Scientist: The target is FliS, a flagellar protein from Lactobacillaceae, and the site is a mostly helical surface with adjoining loops. Our binder is a nanobody, and both chains are numbered sequentially.

Target sequence: MGYQEVNNSYLKNQVMGASPIRLVIMLYEGAIRSMKIAKAAIEKQDVVQAHTQLVKAQKIIAELKNSVNPEVDVTISQNLVNLYDFCNEQLFQANLQKDSSLVDSAINTMTELLDSWKQLEQKKD

Starting nanobody: EVQLVESGGGVVQPGRSLRLSCAASGFTFSGYSMHWVRQAPGKGLEWIGNIFRNGDTNYNPSLKSLVTISRDDSTNTLYLQMNSLRAEDTAIYYCAYLRYGFDSSGDAKSSWGKGTLVTVSS

Modelled complex:
Amino acid sequence: MGYQEVNNSYLKNQVMGASPIRLVIMLYEGAIRSMKIAKAAIEKQDVVQAHTQLVKAQKIIAELKNSVNPEVDVTISQNLVNLYDFCNEQLFQANLQKDSSLVDSAINTMTELLDSWKQLEQKKD
Amino acid sequence: EVQLVESGGGVVQPGRSLRLSCAASGFTFSGYSMHWVRQAPGKGLEWIGNIFRNGDTNYNPSLKSLVTISRDDSTNTLYLQMNSLRAEDTAIYYCAYLRYGFDSSGDAKSSWGKGTLVTVSS
């Protein structure tokens, strides 16, 4: 309801729209998209596409992990890092075993986290 | 303090190419994925792509054939090469790096540059 800051001539609203939360959301969506493509590729036995898309997803999740600010709440930050490590281990094993259920495990985890980031972005707007 | 300064914008004719630069300081540039984002007049933010620490790139599928992102860790500089520019590419172009937590009040100044304007017009 008060979404627009009254008369802010800076690009503040544009800068806030480009906040770290927005970038996190964009990266989550990219990783989930790659995981879904990889899942379909595994099910069609397209091993090259599965490998390509799983590696892409793992790189995005690793960058999300490396971008966590350790100076924000240590316990919450560590839990987030642990969830990213879990997802990347699932994707590594999914690629090794060509097991789409391990991809689903990572997709579900990242989707739940994405929903939380979207709710947080909504509250800050 | 983190600073990201975009440059290379200006007025350019349709069909031409343009290379934007982003000079970075105040953080370990080689340790972060770097992003390009743009905002056209009256439009929301559009993510262009990112380049990972190892040099691999990831692009918005709608822009993939039109842009190339590169980095030079020895000069702390991020680049955006744009080809075959069109009027709809008129926008303010921003570079950014990501640092975040759940308290995500964010440090908008440390995360984003001030932008450089590209106008594609005859």

Colleague: The structures are modeled, so read every effect on binding as a prediction.

Scientist: What do Gly101→Met and Ala108→Gly do together in CDR3?

Colleague: They are expected to enhance affinity. Gly101 only grazes the target, whereas Met101 lies against target Leu64, Ser67, Val68, Tyr84 and Trp117 and forms a backbone hydrogen bond with Ser67. Gly108 brushes target Pro20. The pose shifts, and binder Tyr100 gives up contacts in that largely hydrophobic patch for target Asn69. Methionine plausibly suits the patch, though the two effects aren't separated. This candidate becomes the baseline.

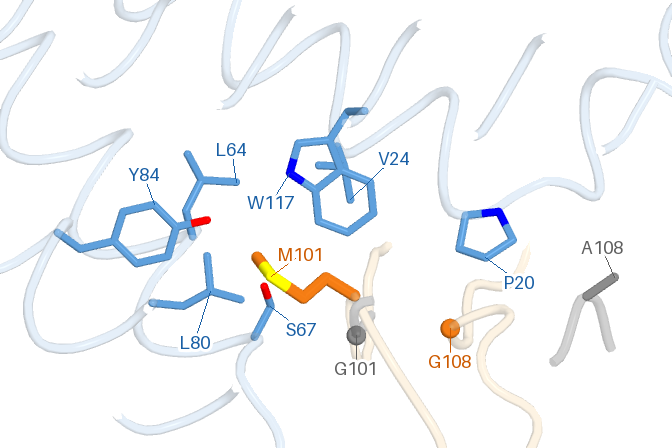
Gly101→Met and Ala108→Gly, with old side chains gray, new ones orange, and target residues including Pro20, Leu64 and Trp117 blue. Throughout, dashed lines are the polar contacts of just the one model drawn; the description keeps to bonds found in a majority of the models.

Scientist: And Leu98→Phe, also in CDR3?

Colleague: That is expected to reduce affinity sharply. Leucine touches target Pro20, Leu23, Val24 and Ser67. Phenylalanine adds Leu27, but the pose moves and binder Trp112 loses target Ala18. The ring may be too bulky here.

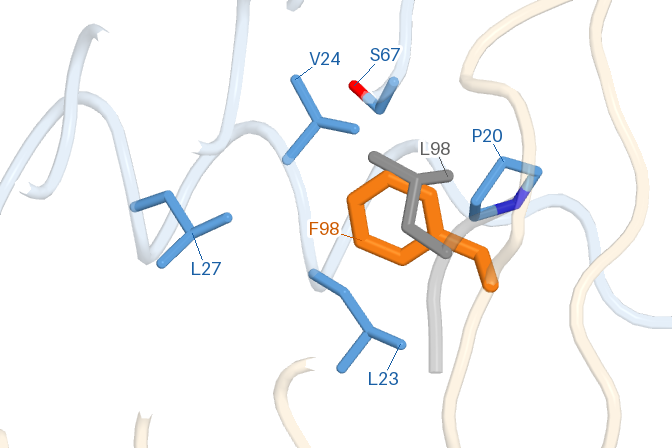
Leu98→Phe beside target Leu23, Val24 and Leu27.

Scientist: How does Met101→Tyr fare?

Colleague: A large reduction in affinity is expected. There is no reliable pose to inspect, but a rigid ring may not fit where methionine bends among target Leu64, Tyr84 and Trp117.

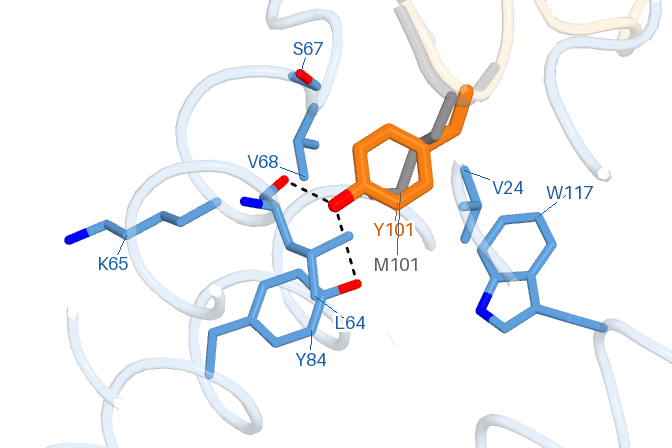
Met101→Tyr with target Leu64, Tyr84 and Trp117.

Scientist: What about its neighbor, Tyr100→Leu?

Colleague: It is expected to reduce affinity greatly. Tyrosine rests on target Asn69, and the leucine candidate can't be placed with confidence. That contact hardly explains so large an effect; perhaps the ring also supports CDR3's shape.

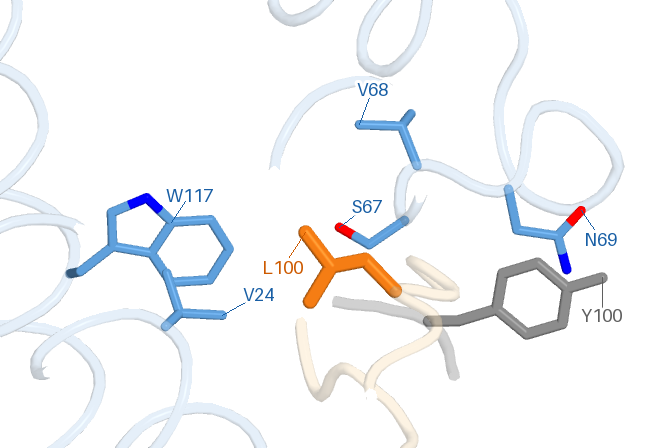
Tyr100→Leu near target Ser67, Val68 and Asn69.

Scientist: Further along CDR3, Phe102→Gly with Asp103→Pro?

Colleague: Expected affinity falls steeply, and the pose is uncertain. In the baseline, Phe102 meets target Leu80 and Asp103 skims Val72. Losing the ring or changing backbone flexibility could each be responsible.

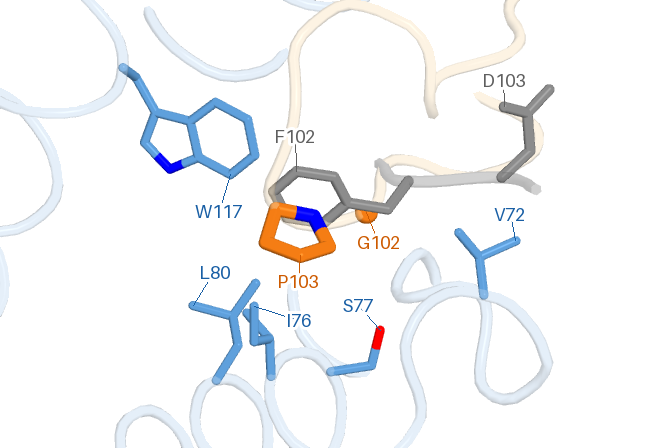
Phe102→Gly and Asp103→Pro with target Val72, Ile76 and Leu80.

Scientist: In CDR2, what does Phe52→Trp do?

Colleague: It is expected to enhance affinity greatly, and it joins the baseline. Phenylalanine contacts target Lys59 and Ile60; tryptophan keeps only Lys59, and binder Leu98 loses target Leu23. A broad indole can sit favorably against lysine, but the contacts don't explain the gain.

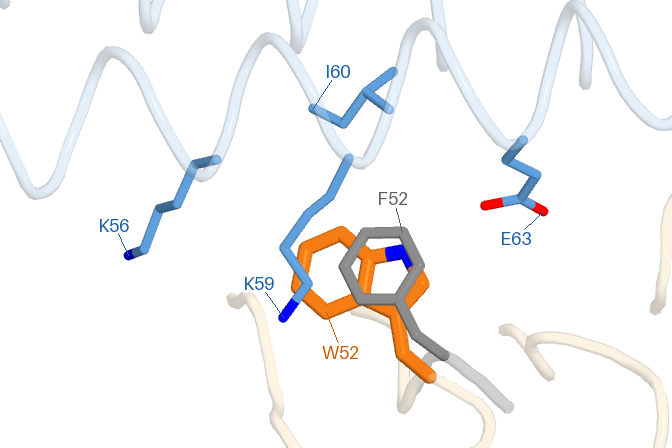
Phe52→Trp beside target Lys56, Lys59 and Ile60.

Scientist: On that baseline, Met101→Ile?

Colleague: That is expected to reduce affinity. Isoleucine retains target Ser67 and Trp117 and adds Val24, but loses Leu64, Val68 and Tyr84. Its shorter, branched chain probably lacks the reach.

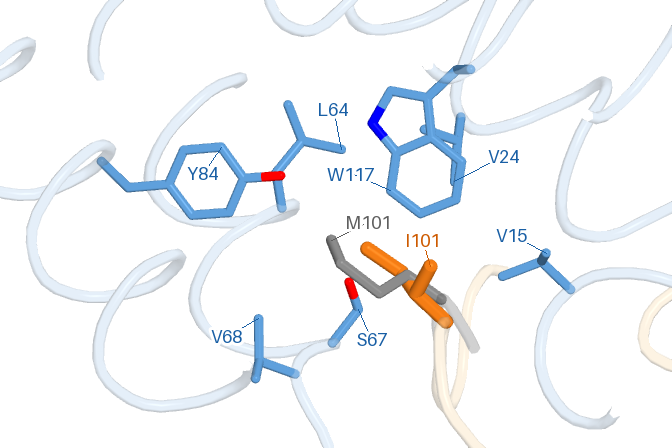
Met101→Ile with target Val24, Ser67 and Trp117.

Scientist: Suppose Trp52→Leu comes with Tyr100→Asn?

Colleague: Together they are expected to reduce affinity severely, with no dependable pose. The rings facing target Lys59 and Asn69 both disappear, so I can't apportion the loss.

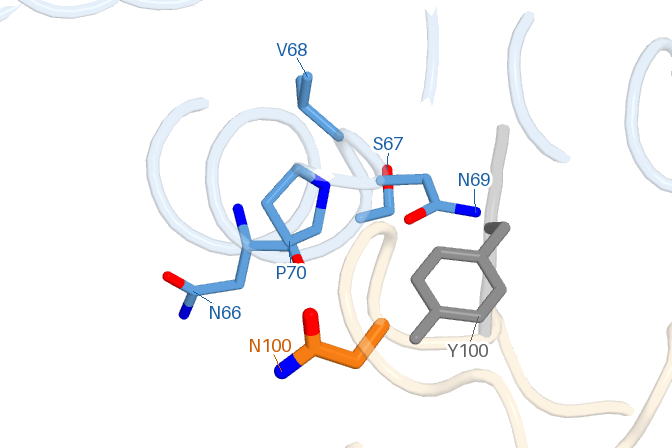
Tyr100→Asn laid onto the earlier design's pose, near target Val68, Asn69 and Pro70.

Scientist: What happens with His35→Tyr in CDR1?

Colleague: Reduced affinity is expected. Both residues touch target Leu23 and Leu27, but tyrosine lacks histidine's hydrogen bond to Glu63. Binder Lys64 also comes close to target Lys56. The missing bond and the charge repulsion may outweigh new contacts elsewhere.

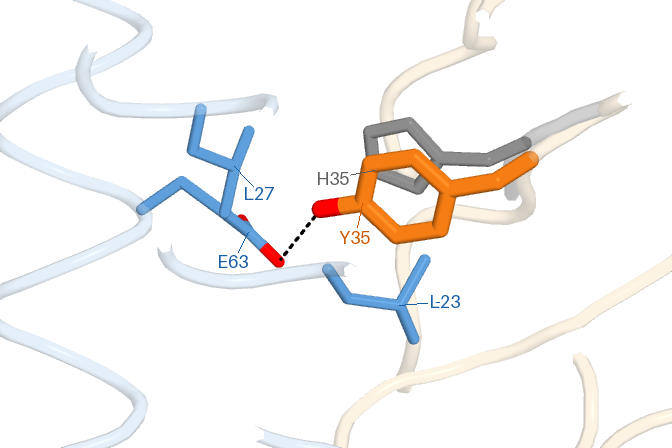
His35→Tyr beside target Leu23, Leu27 and Glu63.

Scientist: And His35→Met with Arg99→Asn in CDR3?

Colleague: This candidate is expected to reduce affinity greatly, and its placement is unresolved. Methionine can't replace histidine's bond to target Glu63, while Arg99 only brushes target Asn66 and Ser67 in the baseline. Either substitution could still matter.

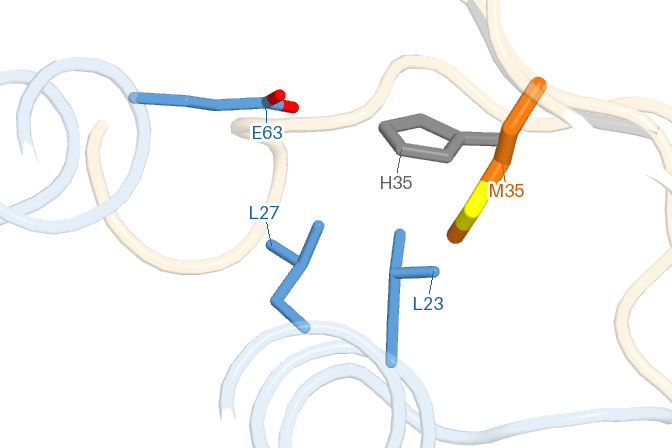
His35→Met laid onto the earlier design's pose, with target Leu23, Leu27 and Glu63.

Scientist: How about Met101→Val?

Colleague: Valine is expected to reduce affinity. It touches target Val24 and Trp117 but gives up Leu64, Val68, Tyr84 and the backbone bond to Ser67. Binder Phe102 also trades target Leu80 for Leu120. Being hydrophobic seems insufficient here.

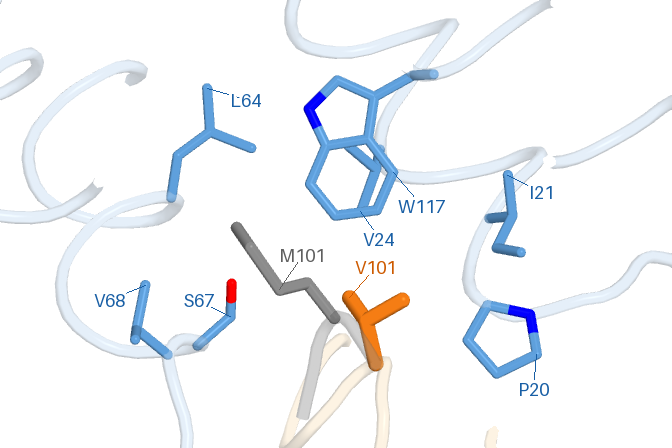
Met101→Val with target Val24, Leu64 and Trp117.

Scientist: And Met101→Asn?

Colleague: Expect a large reduction in affinity. Asparagine keeps the backbone bond to target Ser67 and adds a hydrogen bond to Leu64's backbone, but loses the packing against Leu64, Val68, Tyr84 and Trp117. A polar amide is probably poor compensation in such nonpolar surroundings.

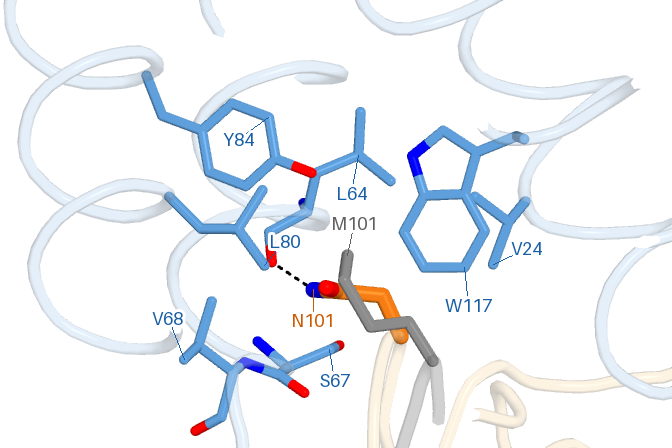
Met101→Asn among target Leu64, Ser67 and Tyr84.

Scientist: What of Tyr100→Phe with Lys109→Gly, both in CDR3?

Colleague: They are expected to reduce affinity. Phenylalanine still rests on target Asn69, and binder position 109 has no lasting target contact either way. The contacts leave this unexplained, though the missing hydroxyl or a looser loop might contribute.

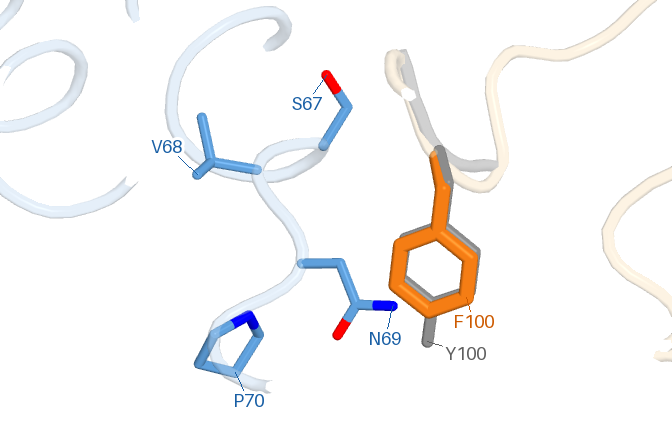
Tyr100→Phe beside target Asn69 and Pro70.

Scientist: In the same loop, Tyr97→Arg with Tyr100→Leu?

Colleague: A steep drop in affinity is expected, without a trustworthy pose. The substitutions replace rings that graze target Leu23 and rest on Asn69. Tyr100→Leu is costly alone on an earlier baseline, so arginine's share is unclear.

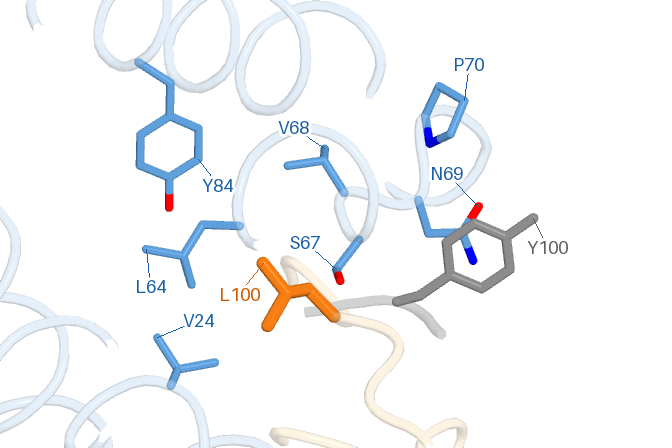
Tyr100→Leu with target Ser67, Asn69 and Tyr84.

Scientist: What does Leu98→Asp do?

Colleague: It is expected to reduce affinity drastically. Leucine sits against target Val24 and Ser67. The new pose is uncertain, but burying a charge beside that valine would probably be costly.

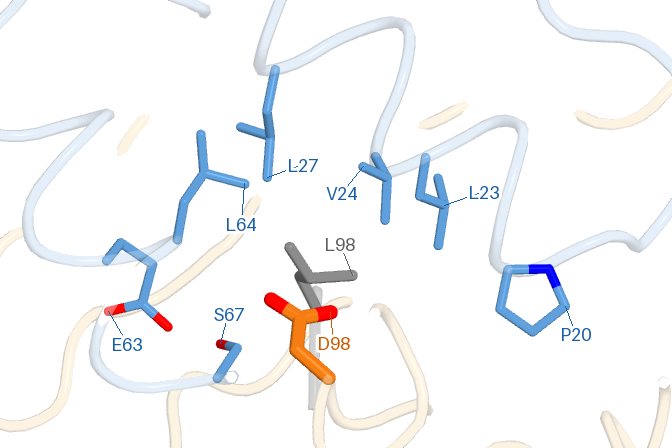
Leu98→Asp near target Leu23, Val24 and Ser67.

Scientist: And Arg99→Gln with Asp103→Trp?

Colleague: That pair is expected to reduce affinity sharply. Glutamine, like arginine, only skims target Ser67, and tryptophan grazes target Trp117 where aspartate has no stable partner. Binder Met101 exchanges packing on target Ser67 for Val24. These modest changes don't account for the size of the loss.

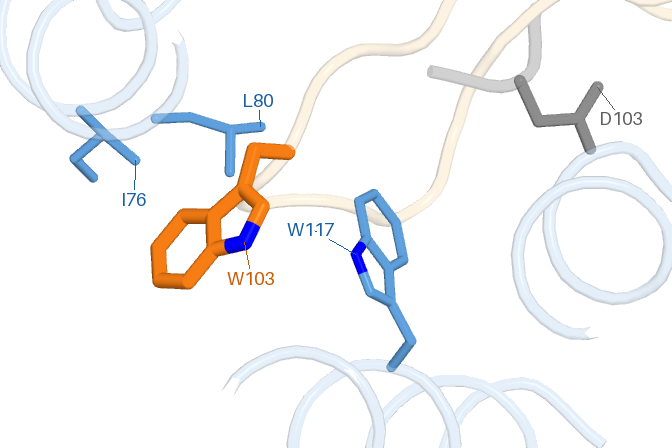
Asp103→Trp, with the old binder laid onto the new pose, near target Ile76, Leu80 and Trp117.

Scientist: Back in CDR2, Asn54→Asp?

Colleague: Enhanced affinity is expected. Asparagine has no persistent target contact, whereas aspartate forms a salt bridge with target Lys59, so complementary charge is the likely reason. Binder Trp52 also gains target Lys56, and binder Phe102 gains target Val72. The baseline takes this substitution.

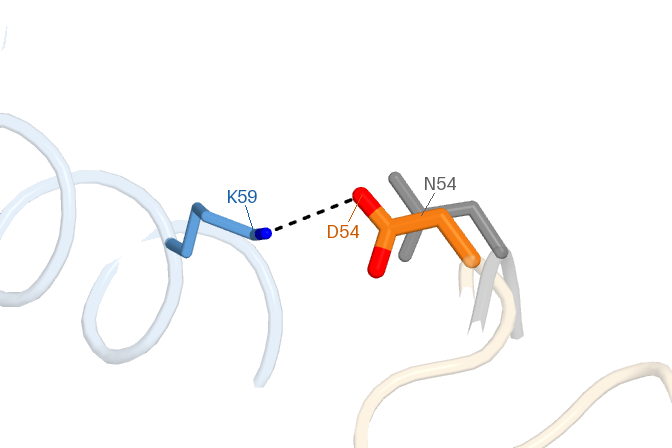
Asn54→Asp beside target Lys59.

Scientist: How does Met101→Thr compare with that?

Colleague: It is expected to reduce affinity. Threonine keeps target Trp117 and the backbone bond to Ser67, and adds another hydrogen bond to that serine. But the pose shifts and target Leu64, Val68 and Tyr84 are lost, again suggesting too short a reach.

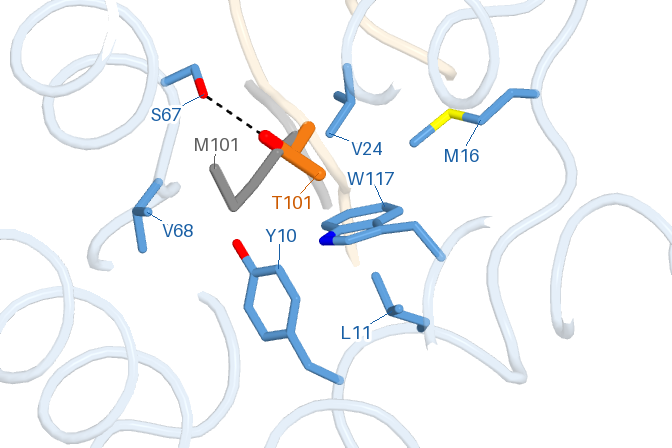
Met101→Thr with target Ser67, Val68 and Trp117.

Scientist: Which candidate ranks highest overall?

Colleague: The one carrying Phe52→Trp, Asn54→Asp, Gly101→Met and Ala108→Gly. Together they are expected to enhance affinity greatly over the start, and the interface is modeled with confidence.

Its sequence: EVQLVESGGGVVQPGRSLRLSCAASGFTFSGYSMHWVRQAPGKGLEWIGNIWRDGDTNYNPSLKSLVTISRDDSTNTLYLQMNSLRAEDTAIYYCAYLRYMFDSSGDGKSSWGKGTLVTVSS

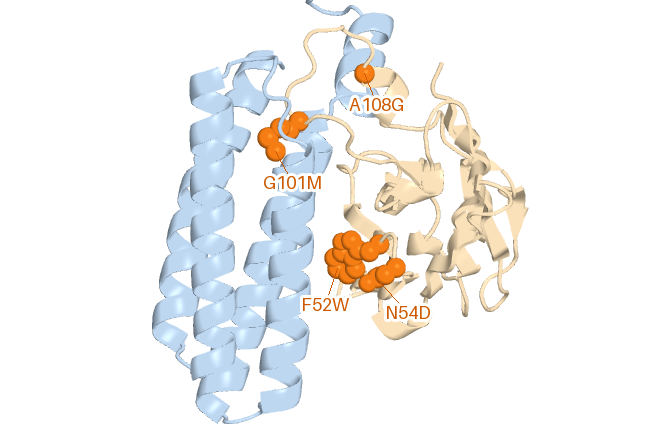
The whole final complex, with the target pale blue, the binder pale orange, and side chains that differ from the start as orange spheres.

Scientist: So what does this target want from a binder?

Colleague: In CDR3, the predictions favor long, flexible, nonpolar Met101 reaching target Leu64, Val68, Tyr84 and Trp117. Around it, they favor Leu98 against target Val24, Tyr100 against target Asn69, and probably Phe102 against target Ile76 and Leu80. In CDR2, they favor the large ring of Trp52 and acidic Asp54 at target Lys59, which also pairs with binder Asp56. In CDR1, they favor His35 hydrogen-bonding to target Glu63.

On the binder, they disfavor shorter, branched, polar or aromatic replacements at 101, a ring or negative charge at 98, leucine at 100 and tyrosine at 35.